Q: The target is the UPF0178 protein HMPREF9453_00014 from Bacillota.

Target sequence: MKVLIDGDGCPVIAETERAAALYGLEVLIFCDTSHLISSRTSRVILVDQGRDAADWAIISAAKKGDLVITQDYGLASLVLSRKAYGFHQNGWQYRDENIESLLMERYEAGKARRSARNHLKGPPKRDKRQNELFFQRLCAFLEKVKDK

Starting nanobody, numbered sequentially along its chain: QVQLVESGGGLVQAGGSLRLSCAASGRISRISETGWFRQAPGKEREIVGAIDSVLDITYYADSVRGRVTISRDYAQNTVYLQMNSLKPEDTAVYYCAAANVVIVSRRNAAELYDYWGQGTQVTVSS

Modelled complex:
Amino acid sequence: MKVLIDGDGCPVIAETERAAALYGLEVLIFCDTSHLISSRTSRVILVDQGRDAADWAIISAAKKGDLVITQDYGLASLVLSRKAYGFHQNGWQYRDENIESLLMERYEAGKARRSARNHLKGPPKRDKRQNELFFQRLCAFLEKVKDK
Amino acid sequence: QVQLVESGGGLVQAGGSLRLSCAASGRISRISETGWFRQAPGKEREIVGAIDSVLDITYYADSVRGRVTISRDYAQNTVYLQMNSLKPEDTAVYYCAAANVVIVSRRNAAELYDYWGQGTQVTVSS
């Protein structure tokens, strides 16, 4: 199992690296040239700016049983189609059972924003307790997968 | 802390071939990408091609596609640029460069590379 991080806007790179280290897993970080990420322990893959370049690179590197950390529901759908695991930065797993609802939720939110001109709130501001919760949940997931 | 040394340059007639070598030494365990660049007089440095050690991707610039091959010898920590069907337009100083990151971008800019060799002259006579 490799751990692939979609680095665009990912607030939990360090927590992912900590969890991966506990389980001896290799980490690849995907970022674009405008937001270069440095890591002491992980290999960094630079992609062109834009969602399509990141999606292509991550999907080309992902194999069955790999783990992808991403907030992008479209990429998560592709990850699941590759028989890889997907994990959201808020500490929950993408599943075949939930992915269609998540994609519909994104579509309806986008449609509502275009119609409502600014009535929808953005996501809550992230605090560092959320990052520690993510770490704990990711470790619980990795332990469960290892046991099976 | 990485040193790169190019060799294999020289004078060759149009239509000929050369193989350039880039020997790496020092703290090379973190090198993820090796690129070949060239700079003709009065022009900006341009990428010729690149190879990575993580995704097994090779890239070649359009101007040299089909005429060059990049290969690696892991035992000697050496990357090669085989150039065939050389043209006078290929006359330049050729540089080896290495990065601590894999570069998937089709616009591999020189500033993304951390280490550089001194260069080797290639001259193609007509």

A: All structures and binding changes here are computed predictions, not laboratory measurements.

Q: Is the binder substitution L55F likely to hurt the interaction?

A: Yes, it is predicted to hurt, so the starting design remains the parent sequence. L55, in CDR2, rests against the target's I45 and A61. A rigid aromatic ring may fit poorly there, but the candidate has no reliable modelled placement to confirm that.

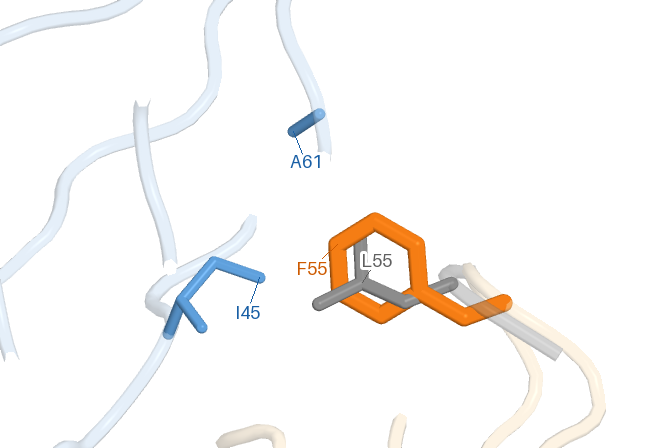
L55F beside target I45 and A61, with the old side chain gray, the new one orange and target residues blue. Here and below, any dashes link polar atoms that lie close in one sampled model; the description keeps to bonds found in a majority of the models.

Q: Does the L112Y candidate hold the target more tightly?

A: Yes, its predicted grip is far tighter, and it becomes the parent sequence. Leucine at this CDR3 position contacts target L46, while tyrosine also reaches target T33, suggesting that the larger ring covers more surface. Elsewhere, binder R30 gains a backbone hydrogen bond to target R43 and binder S105 settles against target D48, although binder V104 loses contact with target W56.

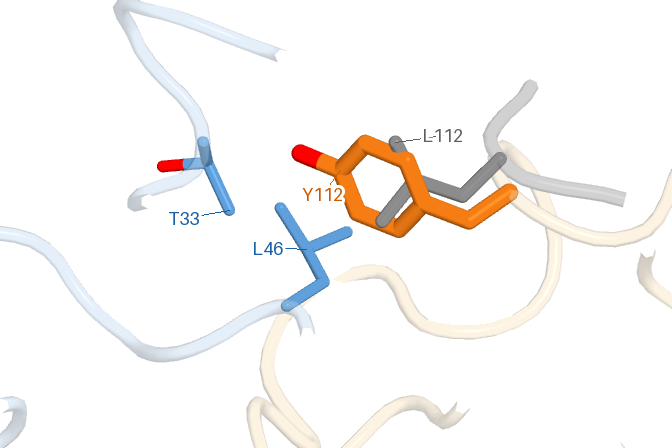
L112Y with target T33 and L46.

Q: Say whether R30A raises binding.

A: It doesn't; it lowers predicted binding, so R30 stays. This CDR1 arginine hydrogen-bonds to the backbone of target S39 and S42 and makes a backbone hydrogen bond to target R43. Alanine keeps no lasting contact. Losing those bonds probably outweighs any relief from removing a positive charge near R43.

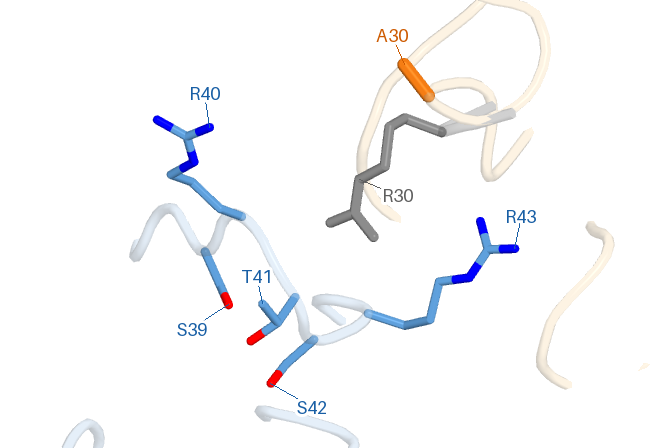
R30A with target S39, R40, T41, S42 and R43.

Q: I need a binder at least as good as the parent sequence. Does combining I31S, S32G and L55P clear that bar?

A: No, it is predicted to fall far short and is dropped. In the parent, CDR1's I31 grazes target R43, S32 hydrogen-bonds to that arginine, and L55 lies against target I45. Glycine removes a hydroxyl and proline constrains the backbone, but the candidate cannot be placed reliably, and no single substitution can be blamed.

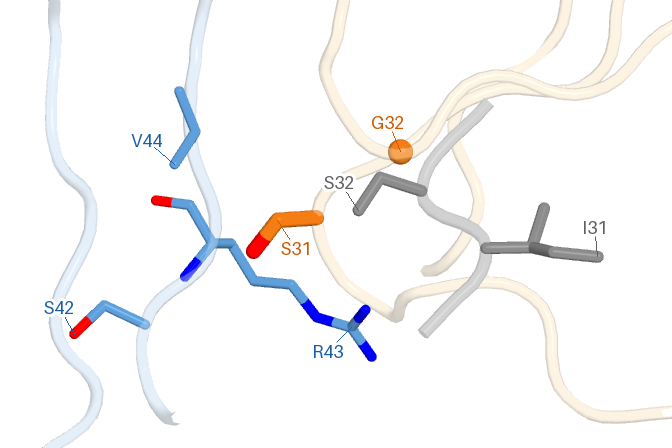
I31S and S32G, laid onto the parent's pose, with target S42, R43 and V44.

Q: Do R30L, L55P and S105F together do anything to binding?

A: Yes, they weaken predicted binding and are not kept. L30 loses the arginine's hydrogen bonds, and P55 leaves target I45, only brushing target R43. In CDR3, F105 touches target T33, L46, V47 and D48, but lacks serine's backbone bond to L46 and hydrogen bond to D48. Binder S29 and S32 also lose their bonds to target R43, while binder V101 gains contact with target L46. The added packing seemingly cannot repay so much lost hydrogen bonding.

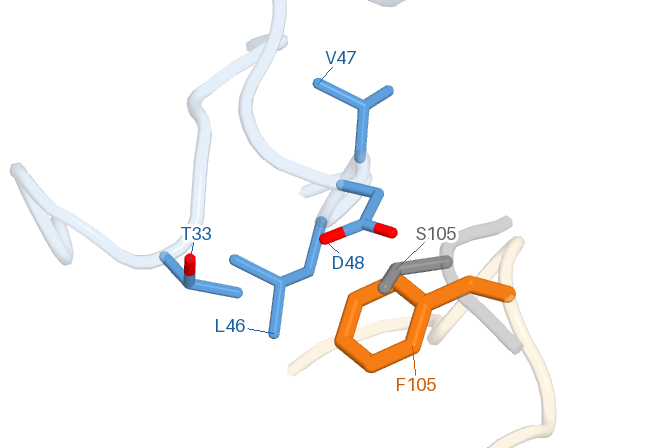
S105F with target T33, L46, V47 and D48.

Q: Where does V54T land relative to the parent sequence?

A: Far below it in predicted binding, so valine stays. V54, in CDR2, nestles against target L28 and R43. Threonine is similar in shape but swaps a methyl for a hydroxyl, which may be costly to bury beside leucine. That is an inference, since the candidate's pose is uncertain.

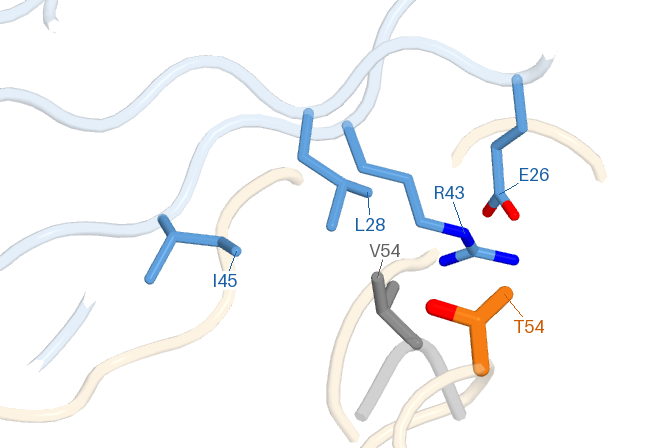
V54T with target E26, L28, R43 and I45.

Q: Is Y112K likely to hurt the interaction?

A: Yes, the predicted damage is large, and tyrosine is retained. Its ring lies against target T33 and L46, whereas the lysine candidate yields no dependable complex. A flexible, charged side chain is probably a poor cover for this largely nonpolar patch.

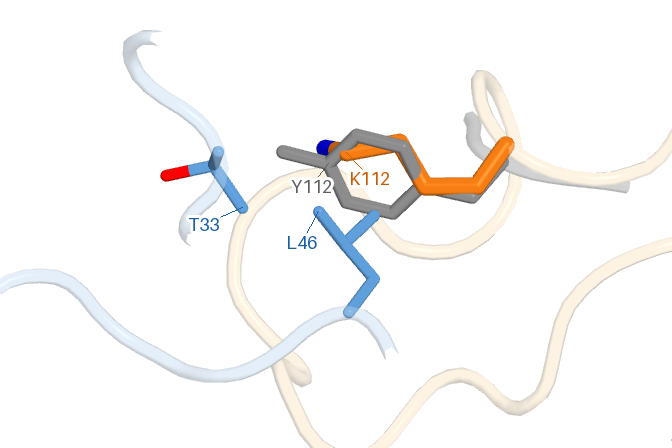
Y112K with target T33 and L46.

Q: Does the V104L candidate hold on more tightly?

A: Seemingly yes: predicted binding improves, and it becomes the parent sequence. Valine at this CDR3 position touches target V47 and pairs its backbone with target L46. Leucine keeps both interactions and also reaches target I45, so its extra length appears to add hydrophobic contact without disturbing the pairing.

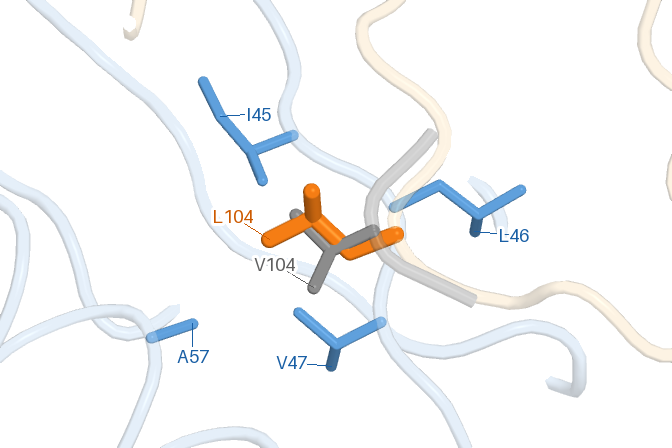
V104L with target I45, L46, V47 and A57.

Q: Say whether S105N raises binding.

A: It doesn't; computed binding drops, so serine stays. Asparagine still touches and hydrogen-bonds to target D48, but the backbone bond to target L46 disappears. Serine's small size may be what lets the two backbones meet.

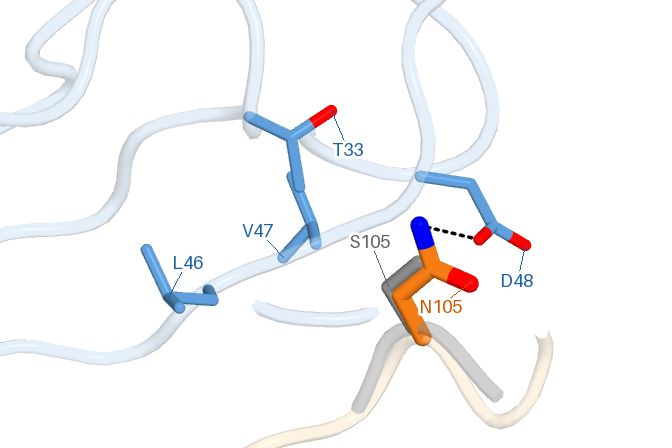
S105N with target T33, L46, V47 and D48.

Q: Is a candidate with S29D, V101I and R107K at least as good as the parent sequence?

A: Yes, it is predicted to surpass it, and all three substitutions carry forward. In CDR1, S29 only skims target R43, while D29 makes a backbone hydrogen bond to it and brings a complementary charge nearby. In CDR3, I101 keeps valine's contact with target V44 and adds target L46. Position 107 has no persistent contact either way, and binder Y112 loses touch with target T33. D29 and I101 are plausible contributors, but their effects cannot be separated.

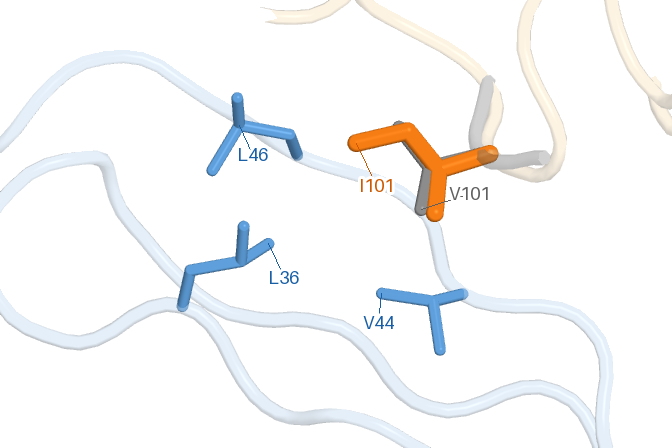
V101I with target L36, V44 and L46.

Q: Do E33Q, I57N and N100E together do anything to binding at all?

A: Not really; they are about neutral in the prediction and are not adopted. These positions, in CDR1, CDR2 and CDR3 respectively, make no sustained target contact before or after. Binder R106 gains packing and a backbone hydrogen bond with target D48, while binder S105 loses its packing there, with no evident net benefit.

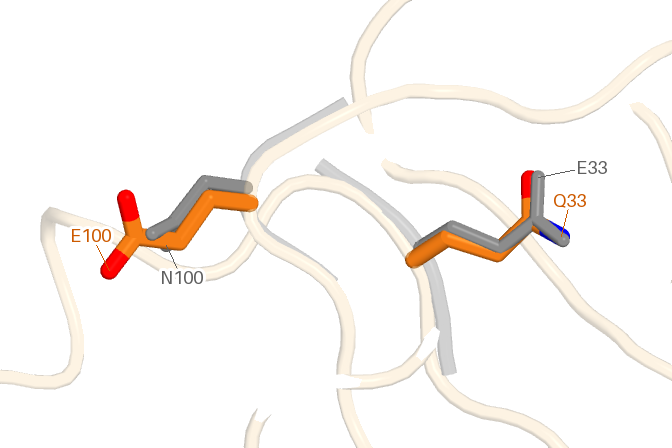
E33Q and N100E, with no target residue close enough to be drawn.

Q: Where does S105L land relative to the parent sequence?

A: Below it in predicted binding, so it is set aside. Leucine contacts target T33, L46, V47 and D48, but gives up serine's hydrogen bonds to D48 and the L46 backbone. This resembles the phenylalanine pattern and suggests that those bonds matter more here than added hydrophobic surface.

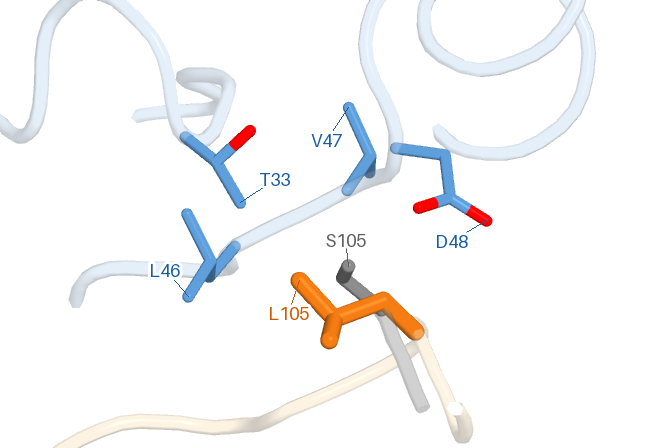
S105L with target T33, L46, V47 and D48.

Q: Are V102M, S105Y and Y112W together likely to hurt?

A: Yes, they are predicted to hurt badly, and none is kept. In the parent's CDR3, V102 pairs with the backbone of target V44 and L46 and rests on target I45. Binder S105 bonds to target L46 and D48, and binder Y112 covers that same leucine. Three larger side chains may crowd this strand, but without a trustworthy pose the cause stays open.

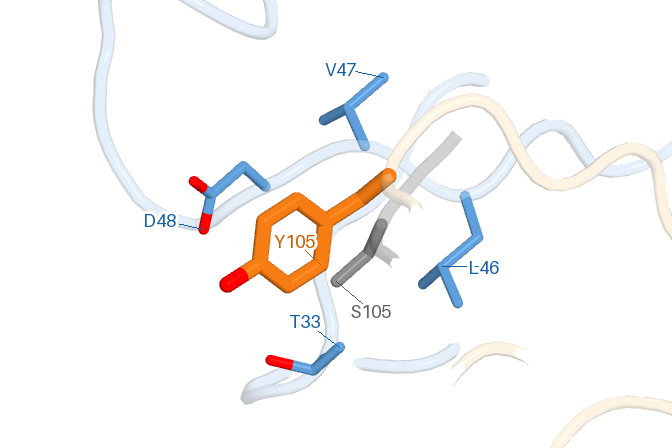
S105Y with target T33, L46, V47 and D48.

Q: Does the Y112S candidate grip more tightly?

A: Seemingly not; its modelled grip loosens greatly, so Y112 stays. Tyrosine sits against target L46, which serine hardly reaches. Binder R106 gains a backbone hydrogen bond to target D48, but that apparently cannot replace the ring's packing.

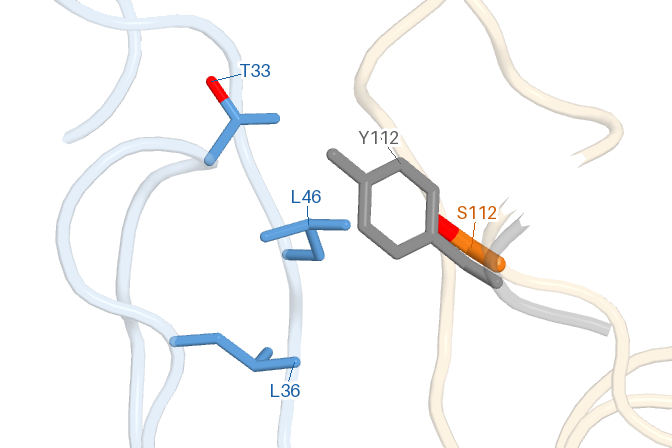
Y112S with target T33, L36 and L46.

Q: Say whether I103L raises binding.

A: It doesn't; it lowers predicted binding, and the parent sequence stands. Both residues at this CDR3 position make only glancing contact with target L46, so the contacts do not explain the loss.

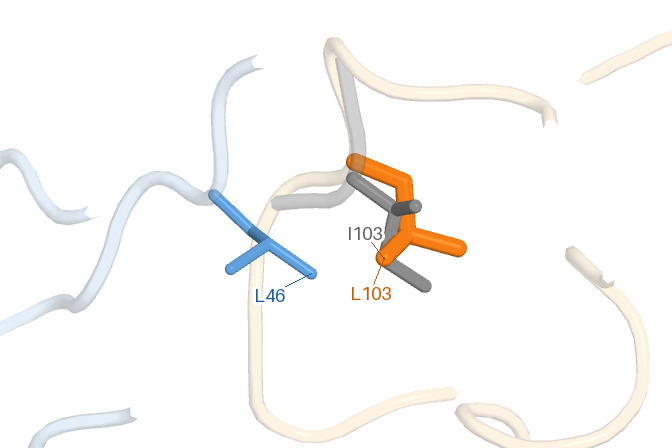
I103L with target L46.

Q: Which design comes out best overall?

A: The one carrying S29D, V101I, V104L, R107K and L112Y. It is predicted to bind far better than the start, with a confidently modelled interface.

Its sequence: QVQLVESGGGLVQAGGSLRLSCAASGRIDRISETGWFRQAPGKEREIVGAIDSVLDITYYADSVRGRVTISRDYAQNTVYLQMNSLKPEDTAVYYCAAANIVILSRKNAAEYYDYWGQGTQVTVSS

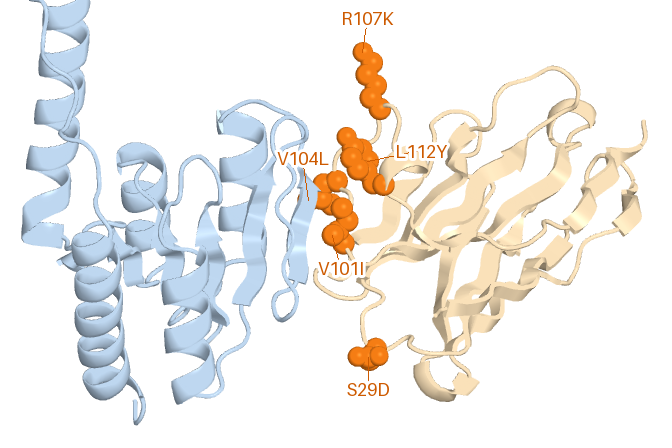
The whole final complex, with the target pale blue, the binder pale orange and side chains that differ from the start as orange spheres.

Q: What does this target want from a binder?

A: The predictions favor a CDR3 that pairs with the target's strand around V44 to L46, using the backbones of binder V102, L104 and S105. Around that pairing they favor hydrophobic cover: leucine at 104, tyrosine at 112 and possibly isoleucine at 101. Position 105 does best as a small, polar serine that also bonds to target D48.

Target R43 is the other focus, held by hydrogen bonds from binder D29, I31 and S32. Nearby, the aliphatic binder residues V54 and L55 cover target L28 and I45. Arginine is favored over alanine at binder position 30, although it is not among the final design's main contacts.

The predictions argue against larger residues at 105, lysine or serine at 112, threonine at 54, phenylalanine at 55 and leucine at 103. Extra packing appears most useful where it leaves the backbone pairing intact.